The target is a phage tail protein from Desulfovibrio.

Target sequence: MPQIAYCTDEKGYYTHSEYCTTDPLESARQGHDVYVLPANGYIDAPSIADGCVAKRVNGAWVNVENHIGEKGYINGVPTEIKEYGPLPDGWRVIPPEPTLLDVQTAKRREINAGFDAALTASLTMPSRDTPPSVVELAIAIADFKADDPAGLTDLQSIHEARRASLLAAVDAATTIAEVQAISVTYAV

Starting nanobody, numbered sequentially along the chain: EVQLVESGGGLVQPGGSLRLSCAASGRIVRILGMGWYRQAPGKGRELVAGIRARSGRTGYADSVKGRFTISRDNAKNTLYLQMNSLRPEDTAVYYCAFKIIVLEDGVYEVKLYWGQGTLVTVSS

In silico complex, binder last:
Amino acid sequence: MPQIAYCTDEKGYYTHSEYCTTDPLESARQGHDVYVLPANGYIDAPSIADGCVAKRVNGAWVNVENHIGEKGYINGVPTEIKEYGPLPDGWRVIPPEPTLLDVQTAKRREINAGFDAALTASLTMPSRDTPPSVVELAIAIADFKADDPAGLTDLQSIHEARRASLLAAVDAATTIAEVQAISVTYAV
Amino acid sequence: EVQLVESGGGLVQPGGSLRLSCAASGRIVRILGMGWYRQAPGKGRELVAGIRARSGRTGYADSVKGRFTISRDNAKNTLYLQMNSLRPEDTAVYYCAFKIIVLEDGVYEVKLYWGQGTLVTVSS
Repeated sequence: MPQIAYCTDEKGYYTHSEYCTTDPLESARQGHDVYVLPANGYIDAPSIADGCVAKRVNGAWVNVENHIGEKGYINGVPTEIKEYGPLPDGWRVIPPEPTLLDVQTAKRREINAGFDAALTASLTMPSRDTPPSVVELAIAIADFKADDPAGLTDLQSIHEARRASLLAAVDAATTIAEVQAISVTYAV
Repeated sequence: EVQLVESGGGLVQPGGSLRLSCAASGRIVRILGMGWYRQAPGKGRELVAGIRARSGRTGYADSVKGRFTISRDNAKNTLYLQMNSLRPEDTAVYYCAFKIIVLEDGVYEVKLYWGQGTLVTVSS
């Protein structure tokens, strides 16, 4: 019966089996096949559990969890498993659910971005061009301030009052649904 | 309520000239800016020229630079567009727009007002 060698990679993880070659001189001397074992080969077969890979440790096969290729999240960060072993602490298969604070923070960001966009739109005539950069907005504000400082003050006050009303609604909300219902609009 | 009325459109030969006018009426707290737009059949509305209410600083679309001149008469709340060297591709409905602070129901608001449009046709 041909002898099988159970072979590992450089880290000791089982990769494949192969048939051993024979030692022709020793086989002739003993009158039966004498097999040659590769350096990374072992004669005992691994017993591989579902979801595991075998590793050769201290002369024996040990099962190690195999999650390679599994995708999930650690502390909200998308992560793919690339090494053998148990799943990391904090591993989750689905994205974490947002908290009320998370949703409020996102809504406040939307309200403040809306204020900047409303101010920009009020200082300029509508266009199909790309929205201005932070630098272009600063220049537009300075130019408008030189042209009509009282008009700029009136315009800022109008949008500041709207922003304050929206932020107050976020602060008053007690549920995610209440925050999501806040419609971020500025009259421009 | 604020209303904008355009006039001055019509039929003209290529190379000809037209002068558009747009008069604003109603209760206006402050004019922030003014502009002319155009919309050709099957196309979107595009900004042609803009002018700042106080300084009179102007800007033009590349397609009309050197041929069109925007101006205003702040005493009459009237916006003008002088169109010279007209081409068939200038054929469109032209709209004026005013960006205005108004007082509505006790609340100051920024609004963009549009005229009804005036047709300009450039054809032999």

Nothing here is measured in a lab: every structure and every outcome is a computed prediction.

The first variant carries K111R in the nanobody's CDR3, where Lys111 only grazes the target's Val188. It scores level with the starting design, which remains the current lead. Arg111 finds no lasting contact, so exchanging one positive side chain for another probably changes little at this edge of the interface.

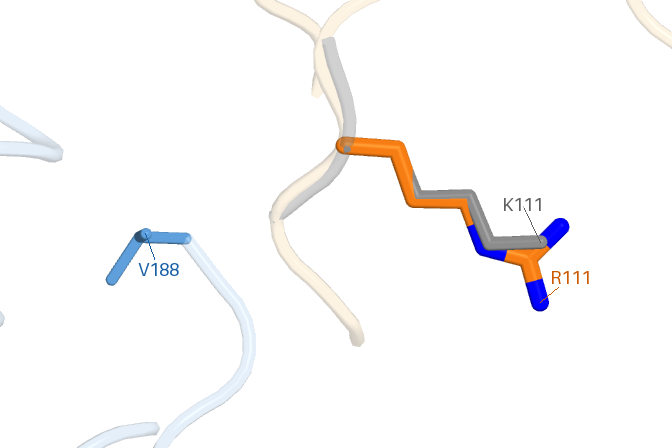
K111R beside the target's Val188, with the old side chain in gray, the new one in orange and target residues in blue. Only one of the repeated predictions is pictured each time, with dashes for its possible hydrogen bonds; the text counts only contacts that most of the models share.

I101T alters a CDR3 isoleucine that rests against Ile158, in a target helix. The variant comes out behind in the prediction and cannot be placed on the target with confidence. Threonine is smaller and more polar, so it may be a poorer partner for that hydrophobic side chain.

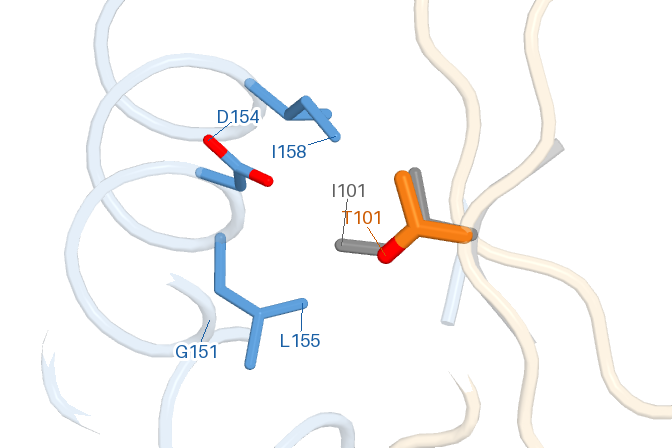
I101T with the target's Gly151, Asp154, Leu155 and Ile158.

V110S replaces a CDR3 valine that touches the target's Leu155, Ile158 and Val188. In silico it performs about as well as the current lead, and it is not kept. Ser110 makes a backbone-to-backbone hydrogen bond with Val188, while the binder's Lys99 gains contact with the target's Met125 and loses its bond to the Thr124 backbone. The new interactions may offset the lost ones.

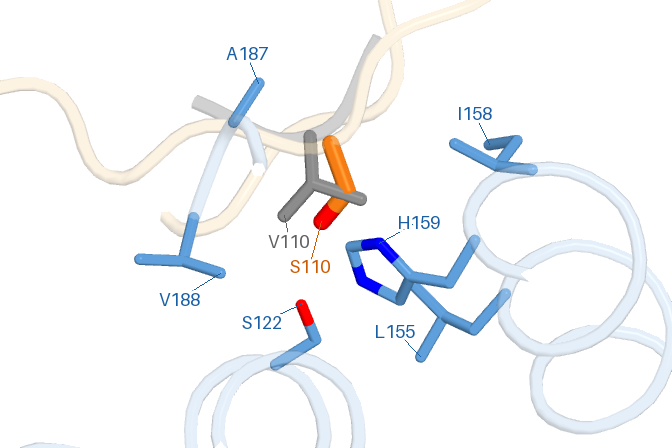
V110S among the target's Leu155, Ile158, His159 and Val188.

A97V/L112Y changes two CDR3 residues: Ala97, which brushes the target's Met125, and Leu112, which lies against Pro126 in the same target loop. This variant scores far below the current lead. No reliable binding arrangement emerges. Both replacements add bulk and could crowd the loop, though neither is tested alone.

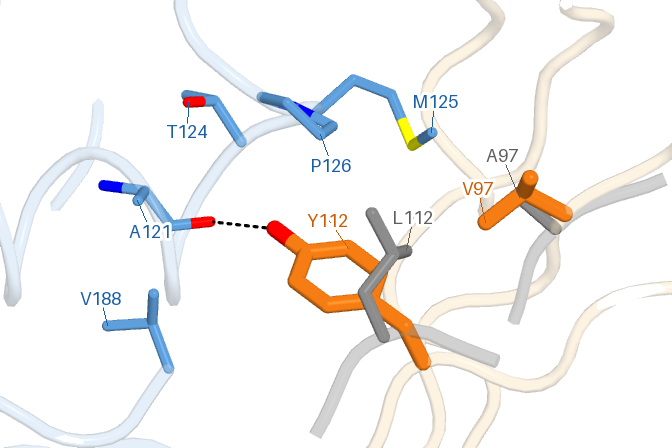
A97V/L112Y near the target's Thr124, Met125 and Pro126.

K99W puts tryptophan in place of a CDR3 lysine that hydrogen-bonds to the backbone of the target's Ala121 and Thr124 and leans on Ser122. The variant underperforms badly in silico, leaving its position on the target uncertain. A rigid indole ring probably cannot reach backbone carbonyls the way a slender, flexible lysine can.

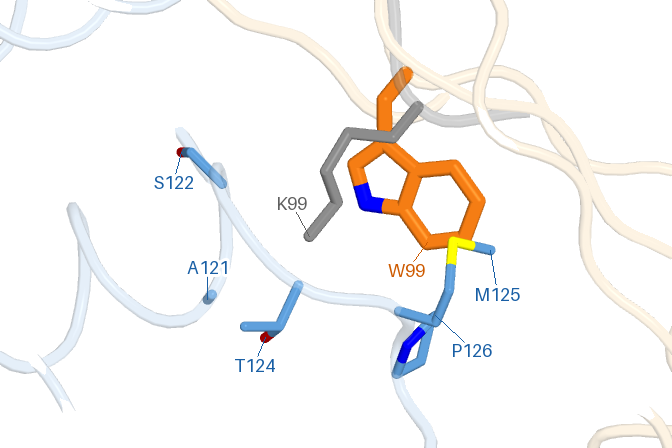
K99W with the target's Ala121, Ser122 and Thr124.

In L32H/R57N, one mutation affects a CDR1 leucine that contacts the target's Leu155, and the other a CDR2 arginine that forms a salt bridge with the target's Asp143. The pair comes out far behind in the prediction, with no dependable model of the complex. Histidine brings polarity to a hydrophobic contact and asparagine removes a positive charge, so either or both could be responsible.

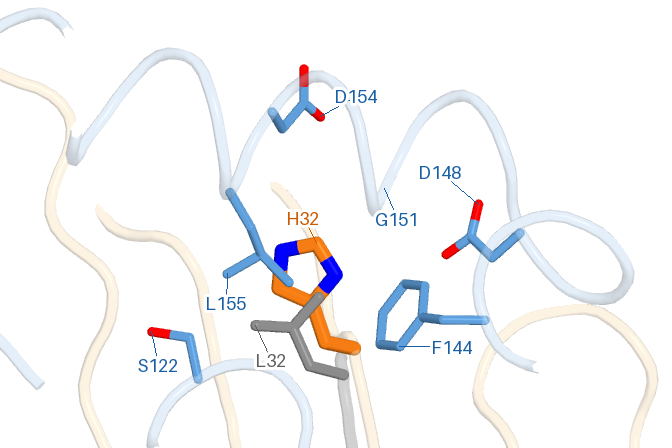
L32H with nearby target residues, including Phe144 and Leu155.

R30K/G35Y lies in CDR1. Arg30 forms salt bridges with the target's Asp148 and Asp154 and runs along Ala150 and Gly151, while the binder's Gly35 just reaches the target's Met125. The variant scores below the current lead, and its binding geometry is unresolved. Lysine keeps the charge but may span the aspartates less well, or tyrosine may not fit where there was no side chain.

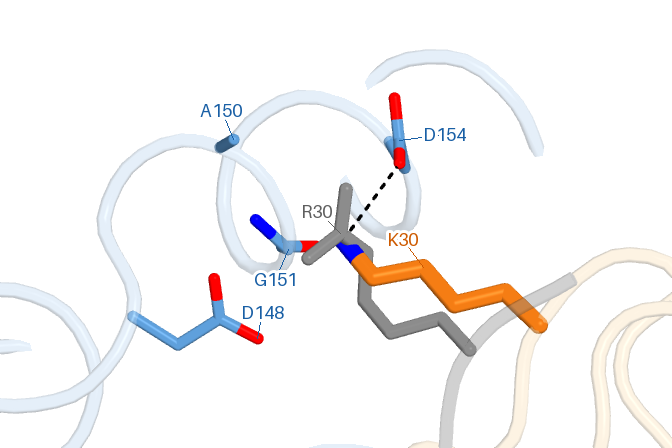
R30K with the target's Asp148, Ala150, Gly151 and Asp154.

V110W returns to the CDR3 valine that sits against the target's Leu155, Ile158 and Val188. The prediction puts it far behind the current lead and settles on no clear placement. Since the small serine is tolerated here, the likely problem is tryptophan's size, even though its hydrophobic character matches the surroundings.

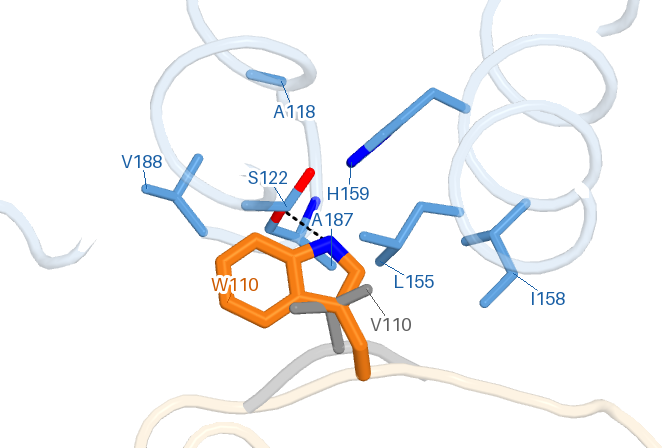
V110W among the target's Ser122, Leu155, Ile158 and Val188.

M34T/R54Y changes Met34 in CDR1, which has marginal contact with the target's Met125, and Arg54 in CDR2, which lies against the target's Asp148. The result is roughly a tie in silico, so the starting design stays the current lead. Thr34 remains marginal, and Tyr54 touches the target's Asp147 as well as Asp148. Arg54 has no salt bridge to lose, which may be why its charge seems dispensable.

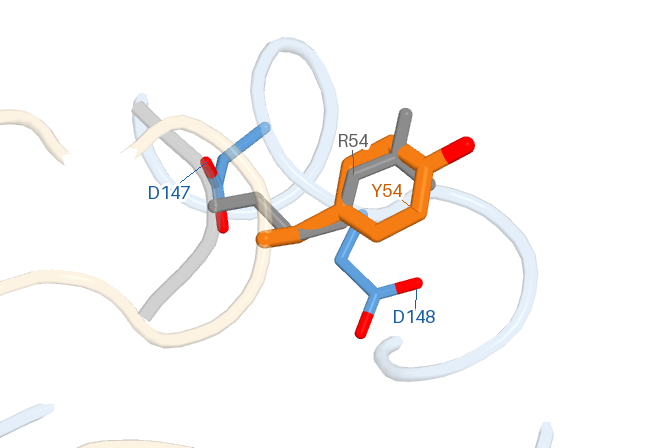
R54Y beside the target's Asp147 and Asp148.

Y108P substitutes proline for a CDR3 tyrosine that contacts the target's Ile158. The variant scores above the starting design and becomes the current lead. Pro108 touches the same isoleucine, so the contacts do not explain the gain. One possibility is that proline, by restricting the backbone, helps hold CDR3 in a suitable shape.

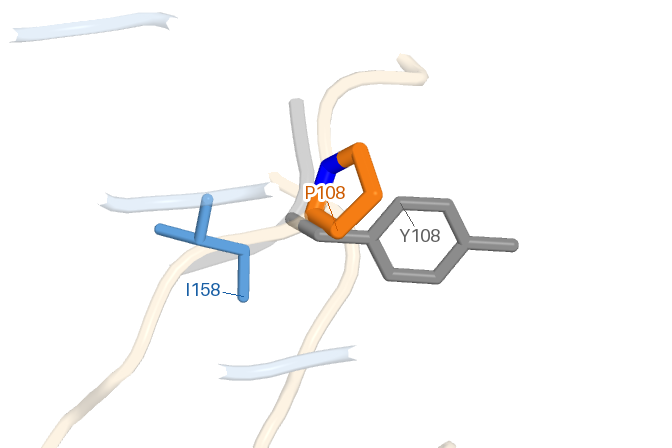
Y108P beside the target's Ile158.

With Pro108 in place, R30Y/I31T changes the CDR1 arginine that pairs with the target's Asp148 and Asp154, along with its neighbor Ile31, which has no consistent target contact. This variant underperforms the current lead in silico. Tyr30 hydrogen-bonds to Asp148 and touches the target's Gly151, but the salt bridges are gone, and Thr31 stays unengaged.

Elsewhere, the binder's Tyr37 picks up the target's Met125, and its Arg52 gains contact with the target's Phe144 and a salt bridge to Asp147. The binder's Arg54 and Ser55 each lose an interaction with that aspartate. The missing charge at position 30 is a plausible cause of the decline, although I31T could contribute.

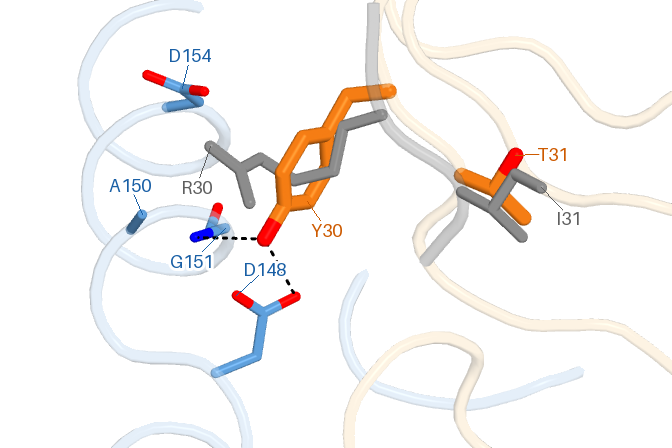
R30Y/I31T with the target's Asp148, Ala150, Gly151 and Asp154.

K99F/E109L pairs two CDR3 mutations. In the current lead, Lys99 bonds to the backbone of the target's Ala121, Thr124 and Val188, whereas the binder's Glu109 only skims the target's Ile158. The variant scores far below the current lead and yields no trustworthy complex. Phenylalanine's side chain cannot donate hydrogen bonds, and the resemblance to K99W points to position 99, without ruling out E109L.

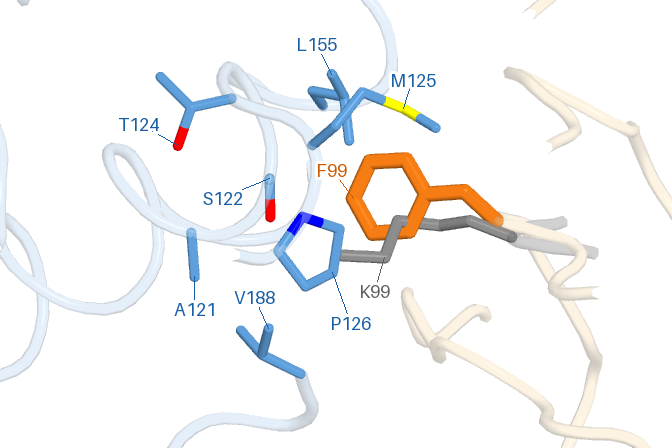
K99F with the target's Ala121, Ser122, Thr124 and Val188.

K99R exchanges that same lysine, with its bonds to the target backbone and its contact with the target's Ser122, for arginine. It comes out ahead in the prediction, making Y108P/K99R the current lead. Arg99 keeps the same partners, while the binder's Leu32 and Arg54 lose touch with the target's Leu155 and Asp147, respectively. The contacts alone do not account for the improvement, but arginine's broad guanidinium group may meet the backbone oxygens with better geometry.

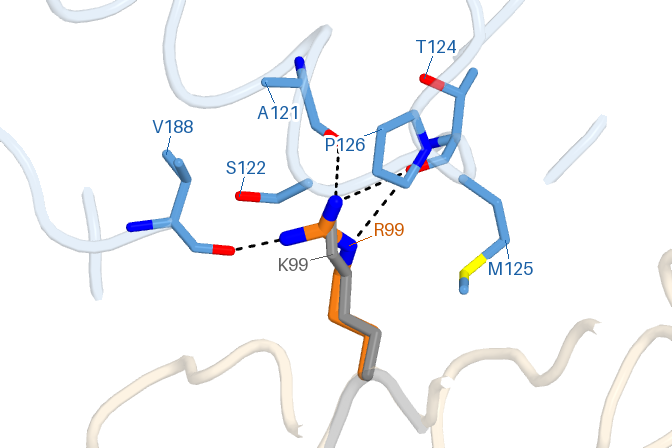
K99R with the target's Ala121, Ser122, Thr124 and Val188.

R54A/K111F replaces the CDR2 arginine lying against the target's Asp148 and the CDR3 lysine at the fringe of the target's Val188. The variant outperforms the current lead in silico, and both mutations are carried forward. Ala54 still contacts Asp148, and Phe111 settles against the target's Ala187. The binder's Leu32 regains the target's Leu155, while its Val110 loses contact with Val188. Since arginine at 111 makes little difference, the new nonpolar contact is a reasonable explanation, but the gain cannot be assigned to either mutation alone.

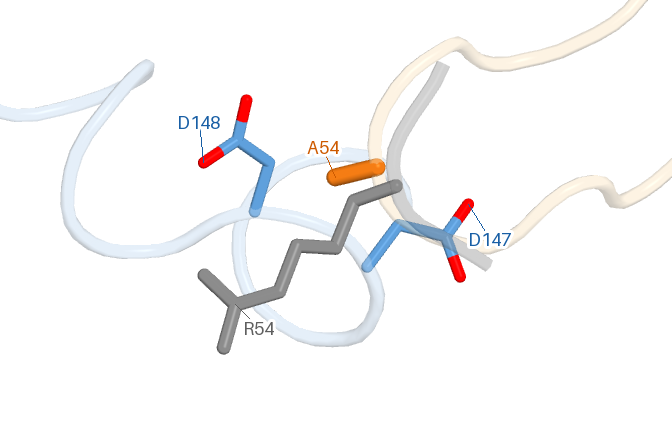
R54A beside the target's Asp147 and Asp148.

S55H/V110W alters a CDR2 serine that hydrogen-bonds to the target's Asp147, together with the CDR3 valine next to the target's Leu155 and Ile158. It falls far behind in the prediction, with no convincing docked arrangement. V110W alone is already very costly in the starting design, so crowding there could be enough, and little can be concluded about His55.

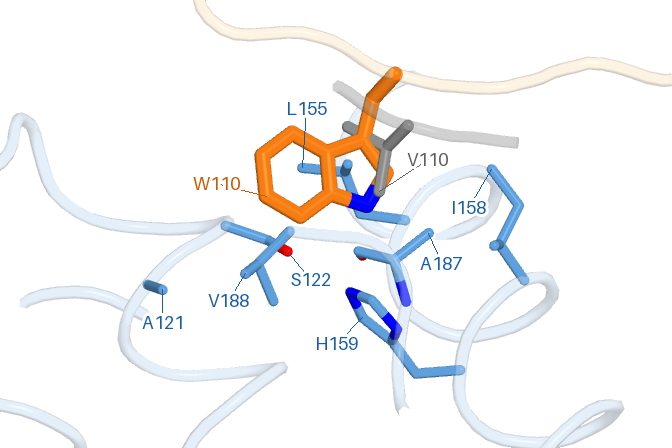
V110W among the target's Ala121, Leu155, Ile158 and Val188.

R99Q changes the CDR3 arginine, which in the current lead bonds to the backbone of the target's Ala121, Ser122, Thr124 and Val188. The variant scores below the current lead and is set aside. Gln99 bonds only to the Ser122 backbone and touches the target's Met125. The binder's Arg52 trades its salt bridge with the target's Asp147 for simple contact, and its Arg30 and Leu32 lose the target's Gly151 and Phe144, respectively, although its Leu112 gains a backbone hydrogen bond with Val188. Shorter and neutral, glutamine probably sustains only part of the network that arginine supports.

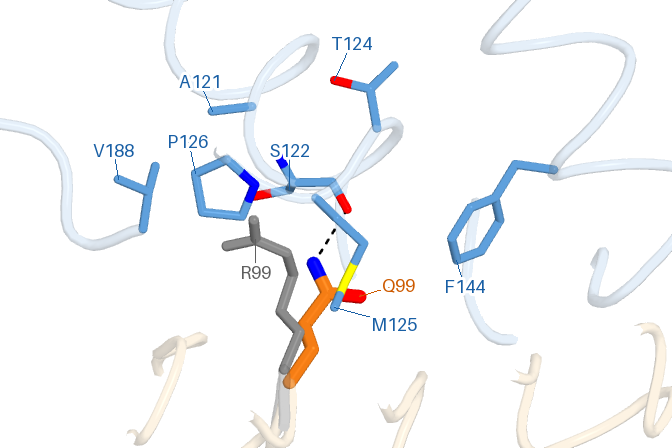
R99Q with the target's Ala121, Ser122, Thr124, Met125 and Val188.

The best design overall is R54A/K99R/Y108P/K111F. It scores far above the starting nanobody, and its interface is predicted with moderate confidence.

Final sequence: EVQLVESGGGLVQPGGSLRLSCAASGRIVRILGMGWYRQAPGKGRELVAGIRAASGRTGYADSVKGRFTISRDNAKNTLYLQMNSLRPEDTAVYYCAFRIIVLEDGVPEVFLYWGQGTLVTVSS

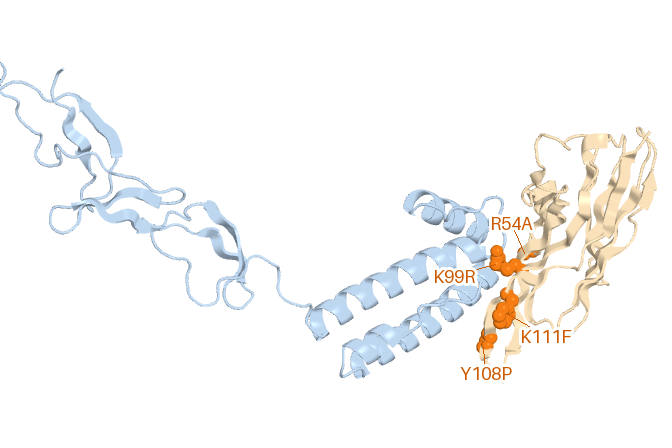
The whole final complex, with the target in pale blue, the binder in pale orange and the side chains that differ from the start as orange spheres.

Against this target, the predictions favor a long, positively charged hydrogen-bond donor at binder position 99, facing the target backbone at Ala121, Ser122, Thr124 and Val188. Arginine does best there, ahead of both lysine and glutamine. They also favor keeping positive and polar residues opposite the target's acidic patch. In the final model, the binder's Arg30 pairs with the target's Asp148 and Asp154, while its Arg52, Ser55 and Arg57 converge on the target's Asp147, though none of these is tested in isolation.

Compact nonpolar side chains carry much of the remaining modelled interface. The binder's Leu32, Ile101, Pro108 and Val110 cover the target's helical surface at Phe144, Leu155 and Ile158, and its Tyr37 and Leu112 meet the target loop at Pro126. Position 110 also accepts serine, and alanine at 54 with phenylalanine at 111 is favored as a pair.

The predictions argue against aromatic rings at 99, tryptophan at 110 and threonine at 101. On the less direct evidence of paired mutations, they also discourage adding bulk beside the target's Met125 and Pro126, or giving up the arginines that form salt bridges with its aspartates.